Recognition of RecX by a helical minibinder

A phenylalanine projected from a helix near the amino terminus of the target, the regulatory protein RecX from unclassified Queuovirinae. Around its ring lay side chains from two helices of a 64-residue minibinder, which served as the first lead. All structures and binding effects described here were computed rather than measured.

Target sequence: MFKTSRDSILYFANQPAGYIAVRKFLKEDVQSALDKMERQGFIKKEYENLSEICYKATRHGKAEFITLQIKRRLALGWDVSKLEAELSLLSTDRIK

Starting binder: GPATDEEYERVLRLMDRLFELVAKKPTKKNRELAGKALLIFIALAEKMSGKEAIKRVKELIKAA

The two are predicted to dock like this:
Amino acid sequence: MFKTSRDSILYFANQPAGYIAVRKFLKEDVQSALDKMERQGFIKKEYENLSEICYKATRHGKAEFITLQIKRRLALGWDVSKLEAELSLLSTDRIK
Amino acid sequence: GPATDEEYERVLRLMDRLFELVAKKPTKKNRELAGKALLIFIALAEKMSGKEAIKRVKELIKAA
Repeated sequence: MFKTSRDSILYFANQPAGYIAVRKFLKEDVQSALDKMERQGFIKKEYENLSEICYKATRHGKAEFITLQIKRRLALGWDVSKLEAELSLLSTDRIK
Repeated sequence: GPATDEEYERVLRLMDRLFELVAKKPTKKNRELAGKALLIFIALAEKMSGKEAIKRVKELIKAA
């Protein structure tokens, strides 16, 4: 389940709308997590204004989120073959 | 108490619906609703009950 800031950032940054950090609600620990993940190359700013910052997952961030999903499904004994195929397309052949 | 796995799953599905609506109509109001929903999701991990979170995200969807 996506109970950590890192996991939730990965999940929602992969959504079409992106992770929308509204400045007046933004806590320092969440901002620190966003900054770290941006430095790691998992997310990037899509746009930014006085009210909000929108983050979208990079290709690397998408691969990282799929890796997280695979780990959780394996722990439950669930099939991961579709996720592994998707990860293979993202992780090994197209990183430059 | 903390949310059950089922309640977390329901909140995630509601968040998915809200974020689809926001992507279709990315108005300032709708983007702020998405931001509020993310705040609710964070609070769910700490102190907000799953039932309360479900209720609040449903209200945000209705407003979008």

With aspartate in place of Tyr8 and isoleucine in place of Met15, both on its first helix, the binder was predicted to fall far short of the starting design. Tyr8 had rested on target Met1, and Met15 on that projecting ring, target Phe12. The variant had no reliable pose. A charge beside methionine or a branched side chain beside the ring could have been responsible.

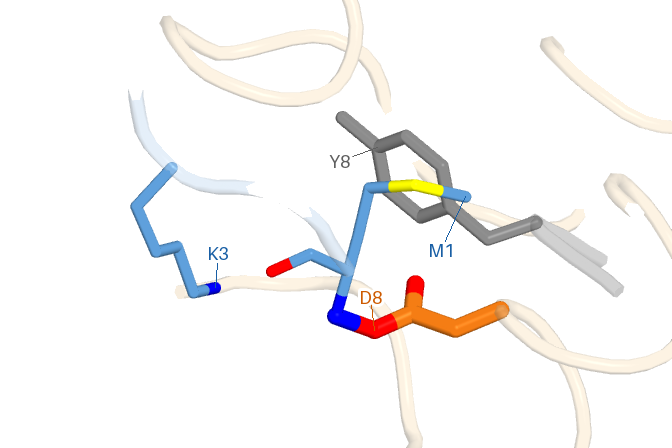
Aspartate (orange, new) in place of binder Tyr8 (gray, old), with target Met1 and Lys3 in blue. Here and below, any dashes link polar atoms that lie close in one sampled model; only those that persist from model to model count as bonds in the text.

Lysine in place of binder Ala23 greatly destabilized the modelled complex. The alanine, late in the first helix, had touched Pro16 and Ala17 in a target loop. The variant could not be placed with confidence, but a charged group probably suited this small nonpolar patch poorly.

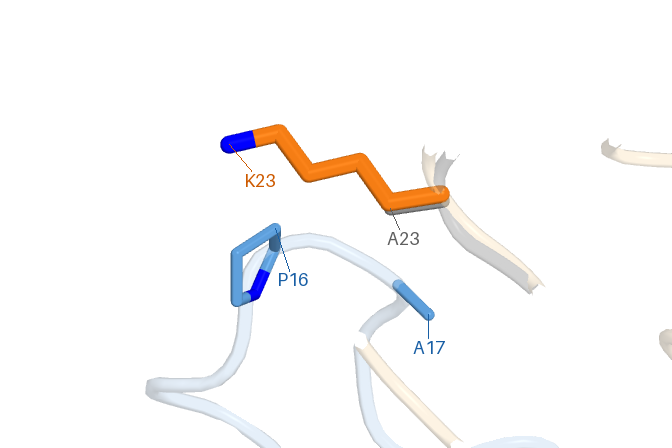
Lysine in place of binder Ala23, overlaid on the earlier pose beside target Pro16 and Ala17.

Glutamine in place of Glu32 and isoleucine in place of Ala45, both on the binder's second helix, weakened predicted affinity. Glu32 had formed a salt bridge with target Lys24, whereas Ala45 had no steady partner. Losing the charge was a plausible cause, although the paired swaps and an uncertain pose left this open.

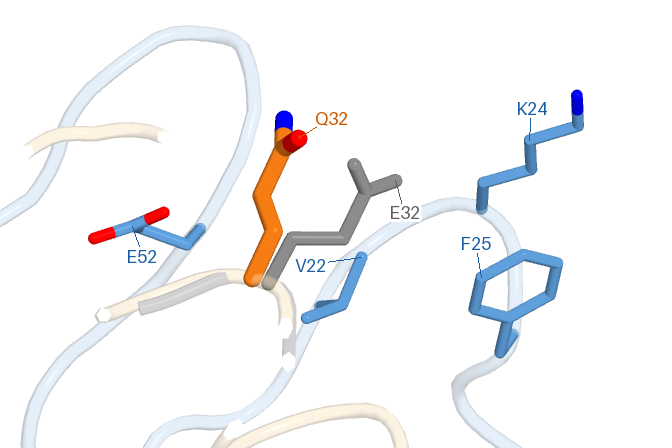
Glutamine in place of binder Glu32, near target Val22, Lys24, Phe25 and Glu52.

Arginine in place of Glu32 on the binder sent computed binding far below that of the current lead. No dependable pose emerged. Reversing the charge presumably turned attraction to target Lys24 into repulsion.

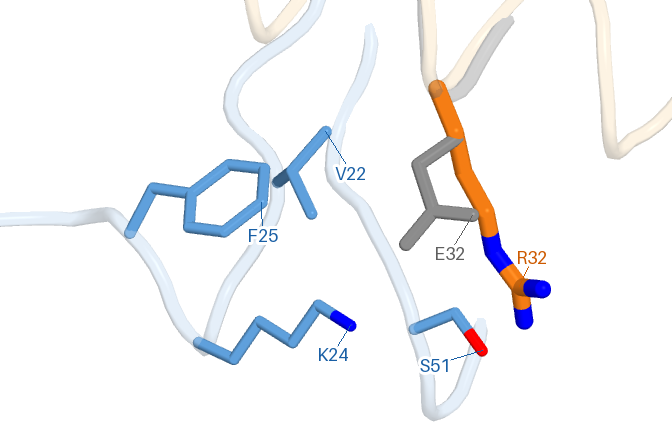
Arginine in place of binder Glu32, overlaid on the earlier pose near target Val22, Lys24 and Phe25.

With lysine in place of Met15 and aspartate in place of Ala23, the binder was expected to underperform the current lead by a wide margin. Both swaps put charges where nonpolar groups had met the target, at Phe12 and at Pro16 and Ala17 respectively. The new contacts were unresolved, but stripping water from those charges may have been costly.

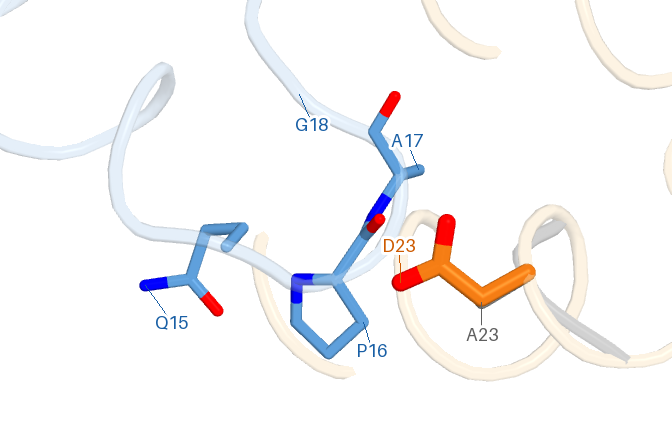
Aspartate in place of binder Ala23, overlaid on the earlier pose beside target Gln15 through Gly18.

Phenylalanine in place of binder Leu38 greatly stabilized the predicted complex. From the second helix, leucine had contacted target Phe12, Tyr19 and Ile20. The ring kept the first two, gave up Ile20 and reached Ser8, Ile9 and Val30, suggesting that it filled a largely hydrophobic hollow more completely. Elsewhere, binder Glu9 gained target Trp78, Leu12 and Met15 made new contacts with target Tyr11, and some packing on target Pro16 and Ala17 was lost. This variant became the current lead.

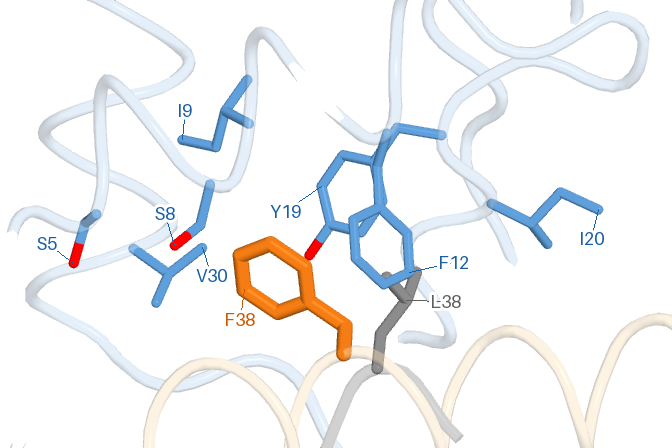
Phenylalanine in place of binder Leu38, among target Ser8, Ile9, Phe12, Tyr19, Ile20 and Val30.

Methionine in place of binder Glu9, together with tyrosine in place of Phe41, sharply weakened computed affinity. Glu9 had paired with target Arg72 and leaned on Trp78, while Phe41 had sat among target Phe2, Ser8, Tyr11 and Phe12. A lost salt bridge or a buried hydroxyl could have explained the result, but there was no trustworthy pose to examine.

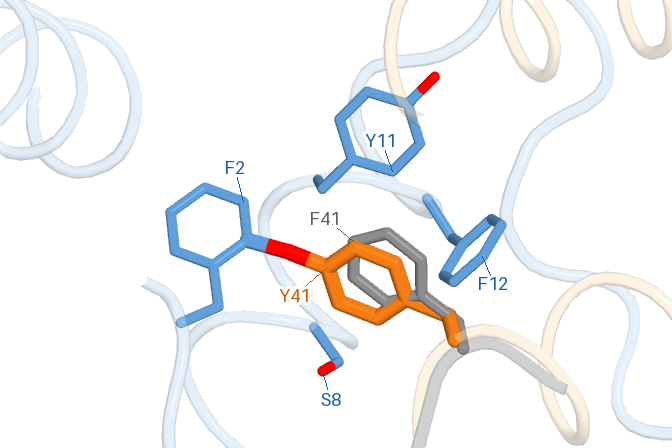
Tyrosine in place of binder Phe41, with target Phe2, Ser8, Tyr11 and Phe12.

Phenylalanine in place of Leu12 on the binder's first helix brought predicted binding steeply down. Leucine had lain against target Phe2 and Tyr11, with a backbone hydrogen bond to the latter. The ring added target Phe12, but the pose shifted and that bond disappeared, as did the contacts of binder Glu9 with target Arg72 and Trp78 and of binder Met15 with Tyr11. The position apparently lacked room for a ring.

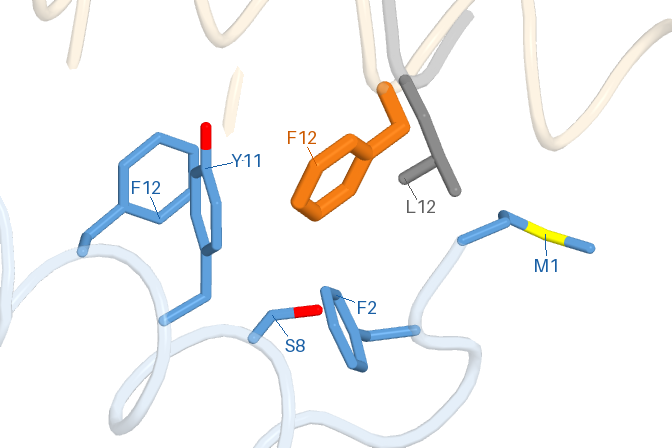
Phenylalanine in place of binder Leu12, with the old binder overlaid on the new pose near target Phe2, Tyr11 and Phe12.

With phenylalanine in place of Leu39 on its second helix, the binder was predicted to trail the current lead badly. Both side chains touched target Phe25, so the contacts did not explain the loss.

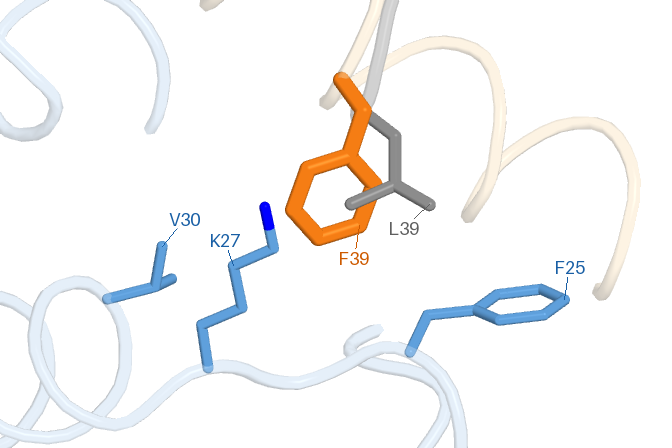
Phenylalanine in place of binder Leu39, near target Phe25, Lys27 and Val30.

Methionine in place of binder Ala23 and valine in place of Ala34 together stabilized the modelled complex. In the current lead, Ala23 had only grazed target Pro16 and Ala17, and Ala34 had scarcely reached target Phe12 and Ile20. The larger nonpolar side chains settled against those same partners, plausibly closing gaps, although binder Leu12 lost target Phe2. Both swaps were carried forward.

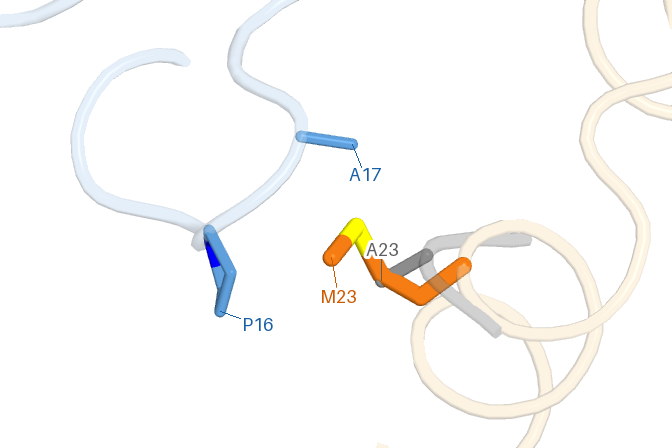
Methionine in place of binder Ala23, beside target Pro16 and Ala17.

Aspartate in place of binder Met15 greatly weakened predicted affinity. Methionine had by then been resting on target Tyr11, and aspartate kept that contact and added a hydrogen bond. Other packing was gained, while binder Phe19 lost target Tyr11 and binder Phe41 lost target Ser8. The new bond probably could not repay the cost of holding a carboxylate against an aromatic surface.

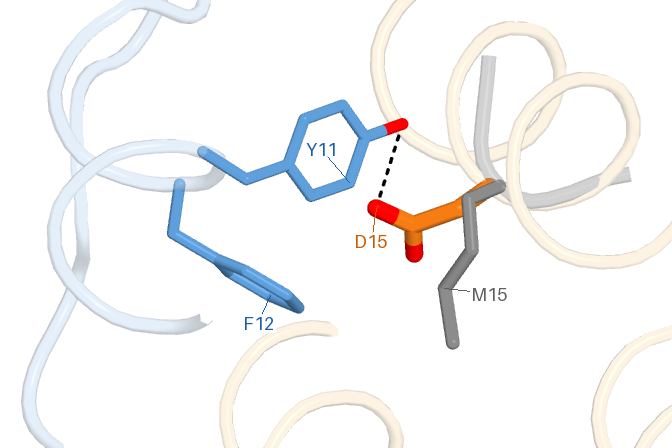
Aspartate in place of binder Met15, beside target Tyr11 and Phe12.

Leucine in place of Phe41 on the binder left computed binding about level. Leucine retained target Ser8, Tyr11 and Phe12 but missed Phe2. Binder Leu12 regained Phe2 and Ile42 reached target Ser5, perhaps compensating. An aromatic ring thus seemed dispensable here, though the current lead kept Phe41.

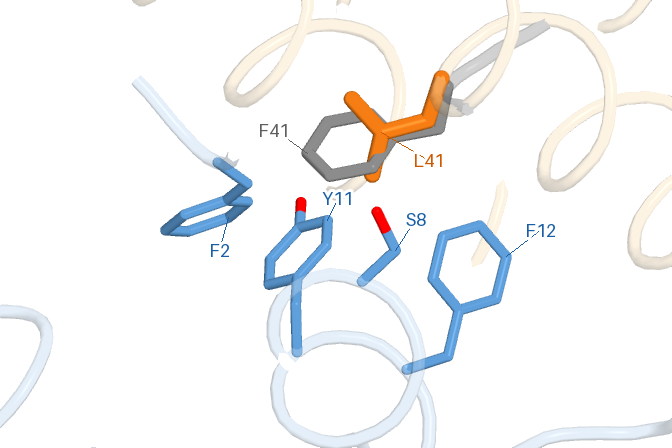
Leucine in place of binder Phe41, with target Phe2, Ser8, Tyr11 and Phe12.

With tryptophan in place of both Glu9 and Met23, the binder was expected to underperform the current lead. Trp9 still touched target Trp78 but could not replace the salt bridge to Arg72, and Trp23 met only the same target Pro16 and Ala17. The added bulk found no new partners, and the lost charge pair may have contributed to the decline.

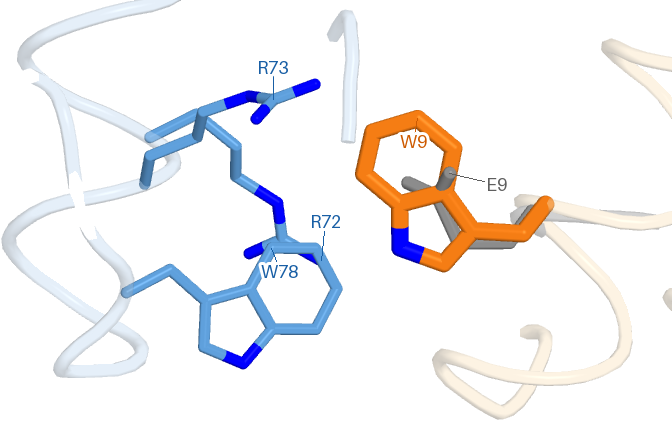
Tryptophan in place of binder Glu9, near target Arg72, Arg73 and Trp78.

Tyrosine in place of binder Glu32 and phenylalanine in place of Lys36 destabilized the predicted complex. Tyr32 traded the salt bridge with target Lys24 for packing on Val22 and Phe25, while Phe36 lay on target Phe25 as lysine had. Like the earlier swaps at position 32, this suggested that the acid was worth keeping.

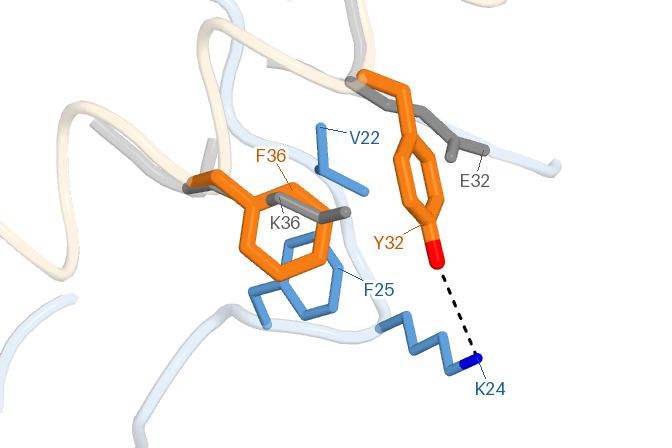
Tyrosine in place of binder Glu32 and phenylalanine in place of Lys36, near target Val22, Lys24 and Phe25.

Glutamate in place of binder Asp5, with alanine in place of Glu9, left computed affinity essentially as it was. Ala9 had no lasting contact, giving up target Arg72 and Trp78. One helical turn away, Glu5 kept its position's contact with target Leu76 and took over the salt bridge to Arg72. The arginine could apparently be served from either position. Neither swap was retained.

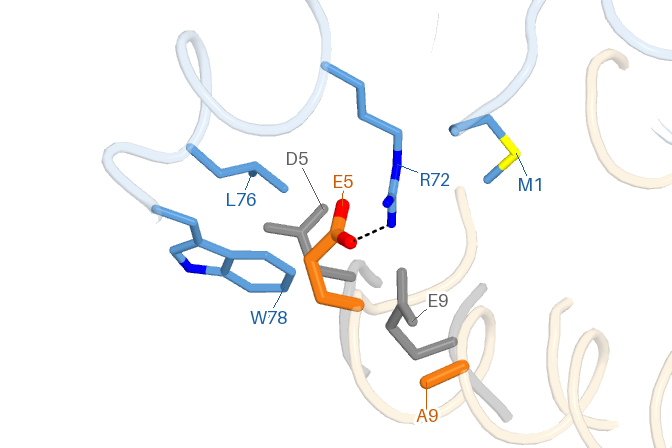
Glutamate in place of binder Asp5 and alanine in place of Glu9, near target Arg72, Leu76 and Trp78.

Alanine in place of Met23 on the binder held predicted binding roughly flat. The restored alanine only brushed target Pro16 and Ala17, where methionine had made fuller contact. Because Val34 remained, this reversal pointed to valine as the main source of the earlier joint gain. The current lead kept Met23.

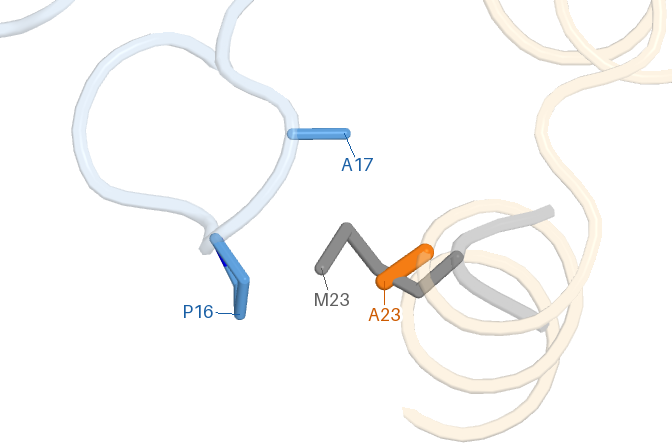
Alanine in place of binder Met23, beside target Pro16 and Ala17.

With phenylalanine in place of Tyr8, the binder was predicted to outbind the current lead. The ring still lay against target Met1, Phe2 and Arg72, but without tyrosine's hydrogen bond to the Phe2 backbone. Binder Met15 moved from target Tyr11 to Phe12, Leu12 gained target Phe2, and Ile42 gained target Ser5. Meanwhile, binder Asp16 lost its hydrogen bond to target Tyr11, and Phe41 lost target Ser8. Better nonpolar packing may have outweighed the lost bonds, and the swap was kept.

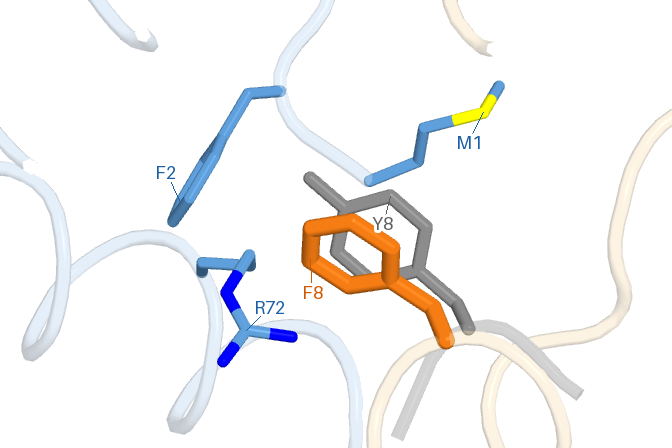
Phenylalanine in place of binder Tyr8, with target Met1, Phe2 and Arg72.

That variant was the best overall. It differed from the start by Phe8, Met23, Val34 and Phe38, and it had a confidently modelled interface and far better predicted binding.

Final binder: GPATDEEFERVLRLMDRLFELVMKKPTKKNRELVGKAFLIFIALAEKMSGKEAIKRVKELIKAA

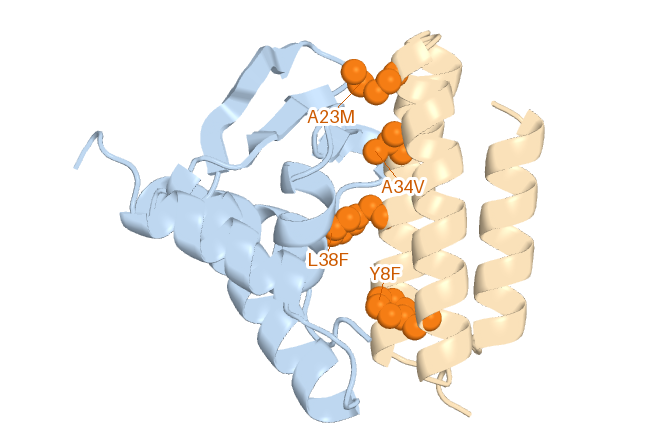
The whole final complex, with the target pale blue, the binder pale orange and side chains that differ from the start as orange spheres.

The predictions favored a nonpolar binder face around target Phe2, Tyr11 and Phe12. Phenylalanine at binder position 38 gave the largest gain, supported by phenylalanine at 8 and probably valine at 34. Methionine suited position 15, leucine suited 12 and 39, and either phenylalanine or leucine served at 41, as did alanine or methionine at 23. At the edges, the models preferred glutamate at 32 for target Lys24 and at 9 or 5 for target Arg72. They disfavored charges at binder positions 15 and 23, arginine at 32, and phenylalanine at 12 or 39.